The target is the regulatory protein RecX from an unclassified Olsenella.

Target sequence: MRPRARGRARGRGRRPRGGVVGTLALPRVEVSLPERGRAGSRRPAEVRSLTEGGGEERVEVPVEVGRRLVSSLGGDSVPCSPERLRQLLDDALETCARGRVETLVGRRDYCARELSERLLSLGYPARVVDERVERAVGAGVVDDARYARSFVRSKVAAGWGRARIERELERRGVSREVASLAADEEMAETDECERALSLASRRPLTGRNDVQRIARFLCGRGFPPAVAFDAAREVVGS

Starting minibinder sequence: MKKIKKFSELSEEDKKYYLKRFKRYKRLLEGVIEKLEKGKIDDENFEFGTDLLRSVLYRYFRPFIYPV

The two are predicted to dock like this:
Amino acid sequence: MRPRARGRARGRGRRPRGGVVGTLALPRVEVSLPERGRAGSRRPAEVRSLTEGGGEERVEVPVEVGRRLVSSLGGDSVPCSPERLRQLLDDALETCARGRVETLVGRRDYCARELSERLLSLGYPARVVDERVERAVGAGVVDDARYARSFVRSKVAAGWGRARIERELERRGVSREVASLAADEEMAETDECERALSLASRRPLTGRNDVQRIARFLCGRGFPPAVAFDAAREVVGS
Amino acid sequence: MKKIKKFSELSEEDKKYYLKRFKRYKRLLEGVIEKLEKGKIDDENFEFGTDLLRSVLYRYFRPFIYPV
């Protein structure tokens, strides 16, 4: 039927017997795209379908998935079988998630958990996220050991002690084992003592509780207590 | 009028930016190479890895290919 004005709660029968063709009518699928949000749309698209039992199914997907689905359907309100909808939606989810991973990993390094959490926050379902992260790990473009070694090097340059580095890696989802191995590979005990001493020597002396103050500062940066107190005592005793 | 960028026209900050992009590309490539060397890559992972490398290279260097 050509354009029909909406707005009347009137039966839509074109003929007295509009129900004749209803023996196996395809359910209607509607895709709602958010119209607000200029930069980095955070609001999901919504996919709704009416089942033959009279129920309504709804799912939220990333906006990019919704846009692709509208293109594949040929409109934002079309008849579509549940089987075809499922296939089109799955294809859109997989294609868009793949492209998102390529964009994210192309810009910077991720550990596996960080990439997973990023995709989940964008609205991708866990099954799609798990597959995409597994693919990235299998291709070698995500690797927690490589990520951890790079993180350690960066934070050593920023003046972090080993304990703080390892805690932050674990918080990001790198296993304790991998974090410890990365620190072993990238740090030497002698270097940590020298770094602690260098940081301690830049702290002002007040003449009161200086050893404790400086040691507390160094512990806050992640240096072991023994290292922190040795460095503080050396600076104050000079 | 839009023009294709030339390397000689880049500021020192822009040159640093593109060096970082090449270094990122190098690290991605090394990851794929490692999987190949260990024989731990299947058809789907190889296809994804190679397509990602192509996409990254093209995306970051488009201004040297197209007028912008």

Every structure here, and every gain, loss or lack of change, is computed rather than measured.

## Variant 1

What do Phe48Gln and Asp51Asn do in helix 2 of the starting binder, our first reference?

Prediction: The pair is computed to be unfavorable. Phe48 lies against target Arg98, Val101, Glu102, Arg135 and Ala136; Gln48 keeps only Arg135 and adds a hydrogen bond to Arg132. Asn51 loses the salt bridge to target Arg98. Removing the broad aromatic surface plausibly hurts, though neither mutation is tested alone.

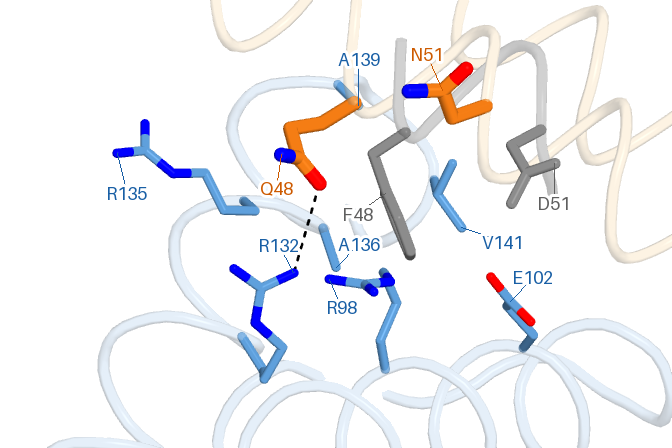
Phe48Gln and Asp51Asn near target Arg98, Arg132 and Arg135, with old side chains gray, new ones orange and target residues blue. Each close-up shows one of several predicted models, with close polar atoms joined by dashes; the text counts only contacts that most of the models share.

## Variant 2

How does helix 2 respond to Phe48Tyr and Leu52Phe?

Prediction: These mutations are expected to enhance affinity, and the variant becomes the reference. Tyr48 rests on target Arg98, Arg135 and Ala139. Phe52 keeps leucine's contacts with target Glu102, Val105 and Val141 and also reaches Val101, suggesting that the larger ring covers this nonpolar patch more fully. Binder Arg59 gains a salt bridge to target Glu102.

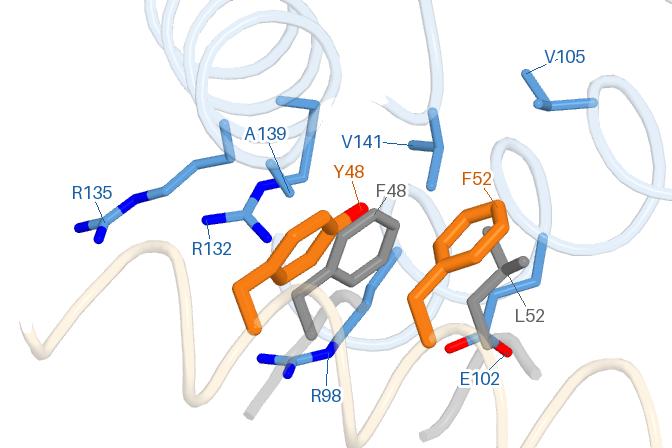
Phe48Tyr and Leu52Phe beside target Arg98, Val105, Arg135 and Val141.

## Variant 3

What follows from Asn45Tyr and Phe52Arg, both in helix 2?

Prediction: The predicted effect is strongly negative. In the reference, Asn45 touches target Gly138 and Phe52 covers the target's valine patch, but the variant cannot be placed reliably. Putting a charge against those valines is a likely cause.

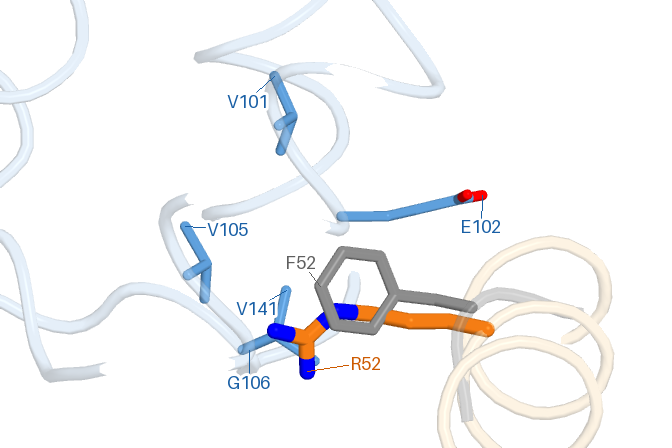
Phe52Arg, overlaid on the reference pose, near target Val101, Glu102, Val105 and Val141.

## Variant 4

What if Asn45Tyr comes instead with Arg27Glu in helix 1?

Prediction: The computed effect is neutral, so the reference stays. Tyr45 extends from target Gly138 to Glu134 and Arg135, hydrogen bonding to Glu134. Glu27 removes a positive charge near target Arg153 but only grazes Arg146. Tolerance of Tyr45 here points to Arg52 as the problem in variant 3.

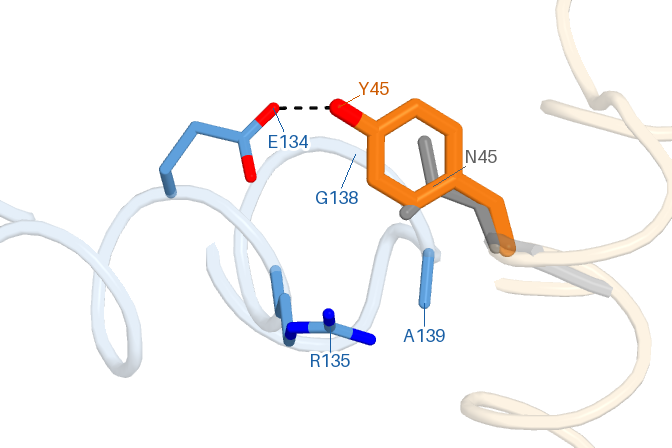
Asn45Tyr alongside target Glu134, Arg135 and Gly138.

## Variant 5

How do Gly31Pro in helix 1 and Asp51Asn in helix 2 fare?

Prediction: They are expected to reduce affinity. Pro31 presses against target Gly140, Asp143 and Arg146, whereas glycine made only faint contact, and Asn51 again loses the salt bridge to target Arg98. Proline lacks the backbone NH that a helix uses for hydrogen bonding, so helix strain may outweigh the added packing.

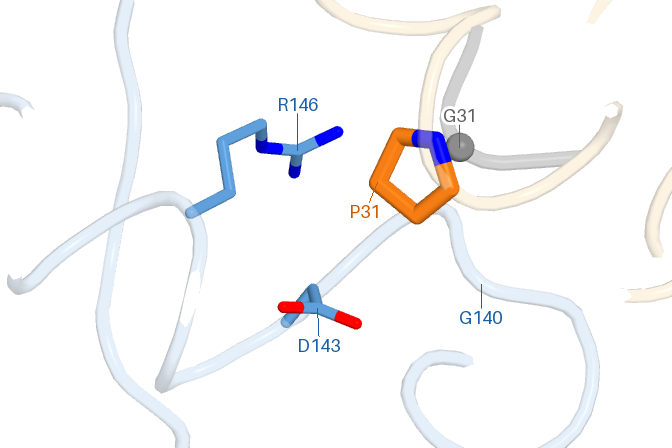
Gly31Pro facing target Gly140, Asp143 and Arg146.

## Variant 6

What happens with Tyr25Phe and Ile33Leu in helix 1, plus Asp51Glu in helix 2?

Prediction: Expected affinity is about unchanged, and none is kept. Binder positions 25 and 33 have no lasting target contact before or after. Glu51 retains the negative charge but only brushes target Arg98, suggesting that the salt bridge is dispensable.

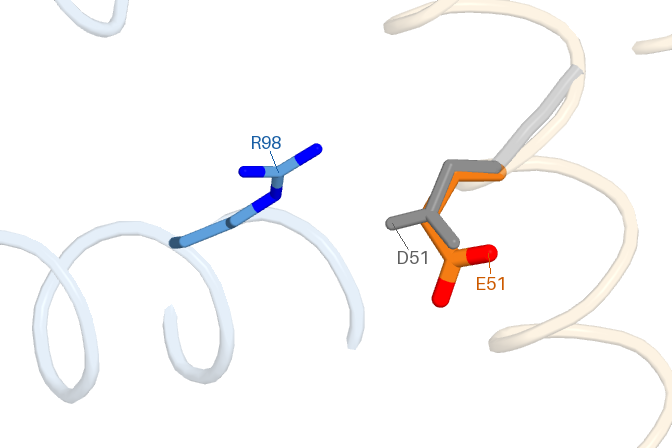
Asp51Glu next to target Arg98.

## Variant 7

What is the effect of Arg24Asn and Leu36Ala in helix 1?

Prediction: The pair is computed to be favorable and is carried forward. Arg24 forms a salt bridge with target Asp109 and hydrogen bonds to the backbone of Val105 and Arg108. The shorter Asn24 bonds to the backbone of target Arg107, while binder Arg27 takes over the two earlier backbone bonds. A neutral amide may suit this arginine-bearing stretch of the target. Position 36 makes no stable contact either way, though an indirect contribution is possible.

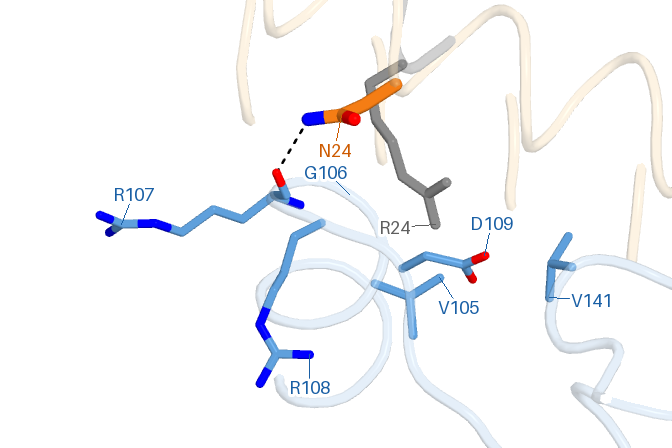
Arg24Asn beside target Val105, Arg107, Arg108 and Asp109.

## Variant 8

Where do Asn45Leu and Arg59Lys, in helix 2, leave the design?

Prediction: The predicted effect is neutral, and the reference stands. Leu45 still touches target Gly138 but cannot make asparagine's hydrogen bond to Arg135. Lys59 gives up target Gly99 and Thr103 while preserving the salt bridge to Glu102.

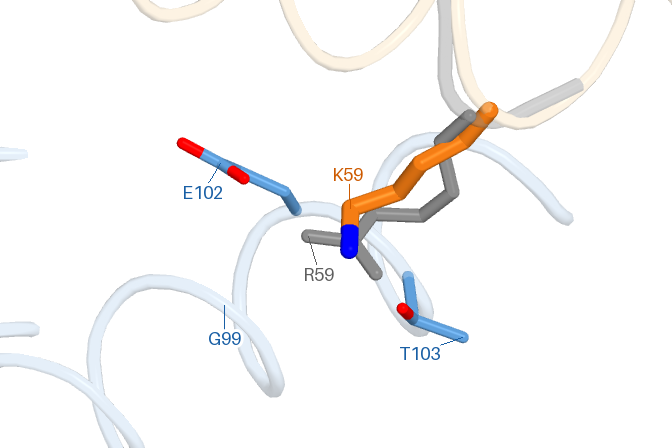
Arg59Lys near target Gly99, Glu102 and Thr103.

## Variant 9

What comes of Tyr48Gln and Ser55His in helix 2?

Prediction: The combination is expected to reduce affinity. Gln48 holds on to target Arg135 but loses Arg98 and Ala139. His55 touches and hydrogen bonds to target Glu102 just as serine does, so the missing ring at position 48 is the likelier cause.

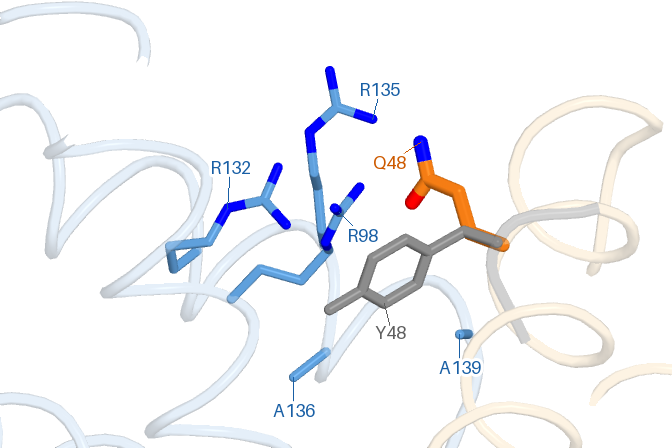
Tyr48Gln among target Arg98, Arg135 and Ala139.

## Variant 10

How do Arg27Leu in helix 1 and Arg59Asn in helix 2 compare with the reference?

Prediction: They are computed to be neutral and are not kept. Leu27 stays against target Arg146, adding a backbone hydrogen bond, but loses the Asp109 salt bridge and the bonds to Val105 and Arg108. Asn59 scarcely reaches target Glu102. Binder Asn24 shifts its bonds to the backbone of target Val105 and Gly106, which may compensate.

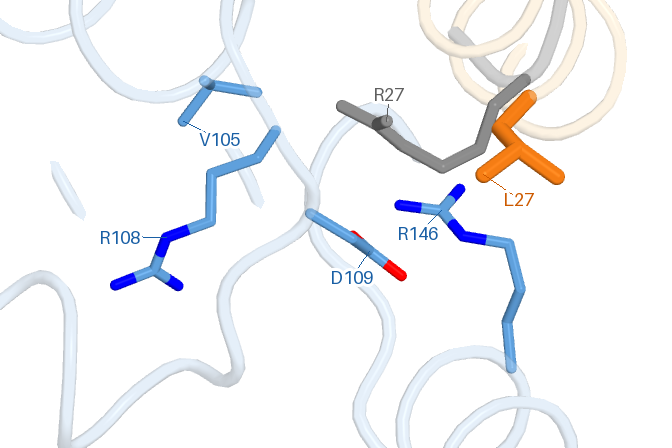
Arg27Leu with target Val105, Arg108, Asp109 and Arg146.

## Variant 11

What do Val32Ala in helix 1, Ile41Leu in the loop and Phe52Tyr in helix 2 do together?

Prediction: They are computed to be highly unfavorable. Ala32 has even less contact than valine, Leu41 leaves target Ala139, and Tyr52 loses target Val105 while keeping Val101, Glu102 and Val141. A hydroxyl may be costly on this nonpolar patch, but the three effects cannot be separated.

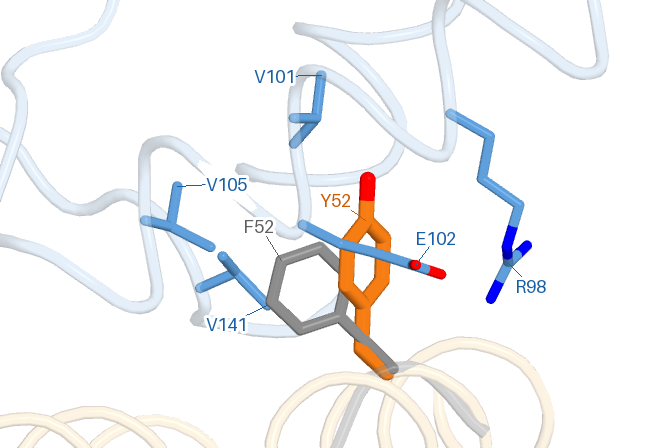
Phe52Tyr near target Val101, Glu102, Val105 and Val141.

## Variant 12

What about Arg21Leu and Arg27Ile in helix 1, with Asp51Glu in helix 2?

Prediction: The predicted effect is positive, making this the reference. Leu21 lies against target Arg107 without arginine's backbone hydrogen bond. Ile27 keeps target Arg146 but gives up the Asp109 salt bridge and two backbone bonds, and Glu51 only skims target Arg98. Binder Asn24 again moves to target Val105 and Gly106. Less repulsion from the target's arginines may help, although removing Arg27 brought no net gain in variants 4 and 10.

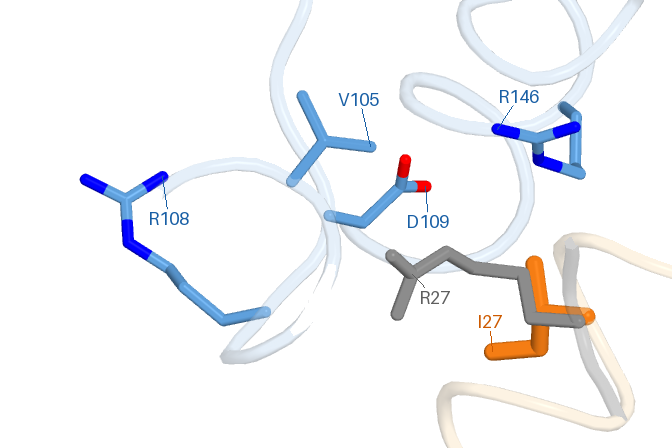
Arg27Ile beside target Val105, Arg108, Asp109 and Arg146.

## Variant 13

How does the binder respond to Glu44Tyr, Asn45Val and Tyr48Gln in helix 2?

Prediction: The set is expected to reduce affinity sharply. No trustworthy bound arrangement emerges, so the new contacts are unknown. In the reference, Glu44 and Tyr48 both engage target Arg135, and Asn45 touches target Gly138. Losing the charge partner and the ring together could undo this part of the interface.

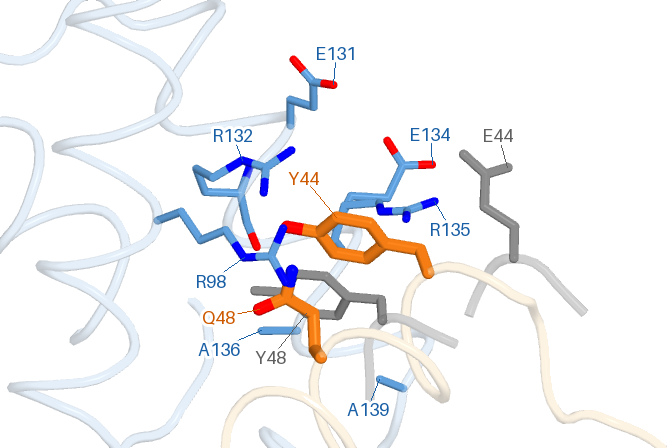
Tyr48Gln and Glu44Tyr, overlaid on the reference pose, near target Arg98, Arg135 and Ala139.

## Variant 14

What results from Leu21Asp and Lys35Arg in helix 1, with Glu44Phe in helix 2?

Prediction: The predicted effect is large and negative. Asp21 trades packing for a salt bridge with target Arg107, and Arg35 keeps lysine's contacts while adding a bridge to target Asp143. Phe44 still touches target Arg135 but cannot pair with its charge, and binder Asn24 loses a backbone bond to target Asp109. These contacts do not readily explain so large a drop, though variant 13 also removes Glu44.

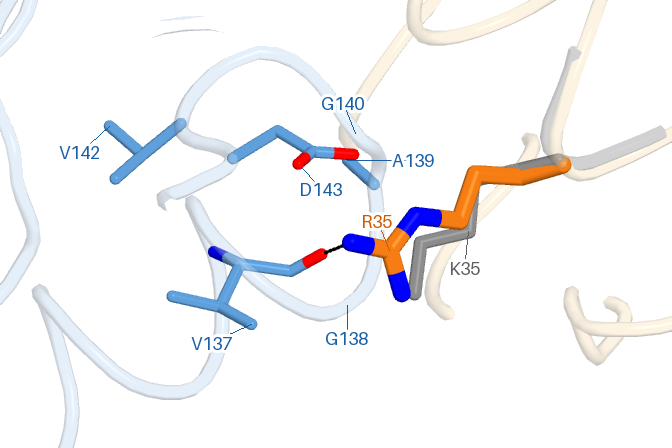
Lys35Arg near target Val137, Gly140 and Asp143.

## Variant 15

What do Glu51Gln and Arg59Lys bring to helix 2?

Prediction: Expected affinity stays about level, and neither is kept. Gln51 loses an already faint contact with target Arg98. Lys59 preserves the salt bridge to target Glu102 and the hydrogen bond to Thr103, adding one to the Gly99 backbone.

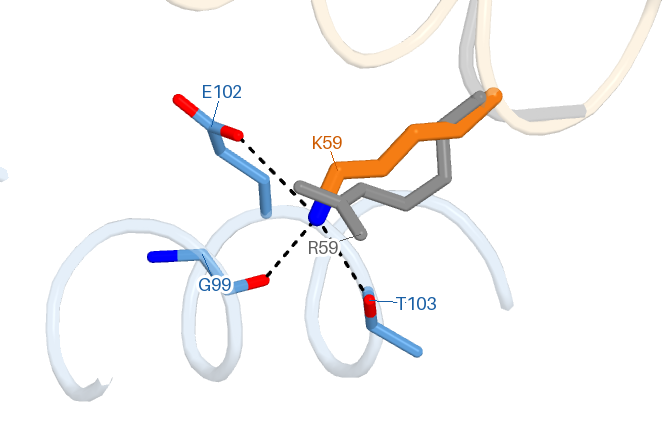
Arg59Lys facing target Gly99, Glu102 and Thr103.

## What the predictions favor

The best design is variant 12, computed to be far more favorable than the start. It carries Arg21Leu, Arg24Asn, Arg27Ile, Leu36Ala, Phe48Tyr, Asp51Glu and Leu52Phe.

Final sequence: MKKIKKFSELSEEDKKYYLKLFKNYKILLEGVIEKAEKGKIDDENFEYGTEFLRSVLYRYFRPFIYPV

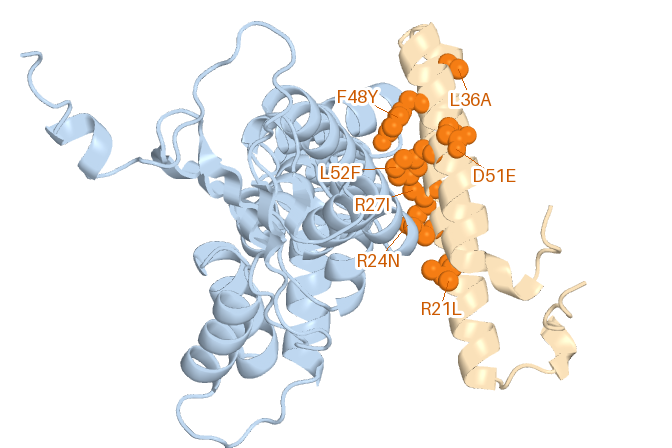
The final complex, with the target pale blue, the binder pale orange and side chains that differ from the start as orange spheres.

Because the mutations come in groups, individual preferences are inferences. On binder helix 2, the predictions favor phenylalanine at 52 over target Val101, Val105 and Val141, an aromatic ring at 48 against target Arg98 and Arg135, and glutamate at 44 to pair with Arg135. Binder positions 45, 51 and 59 appear more tolerant.

On helix 1, they favor nonpolar side chains at 21 and 27 against target Arg107 and Arg146, with a short amide at 24 bonding to the target backbone. They argue against a charge or hydroxyl at 52, glutamine at 48, an aromatic replacement for Glu44, and proline at 31.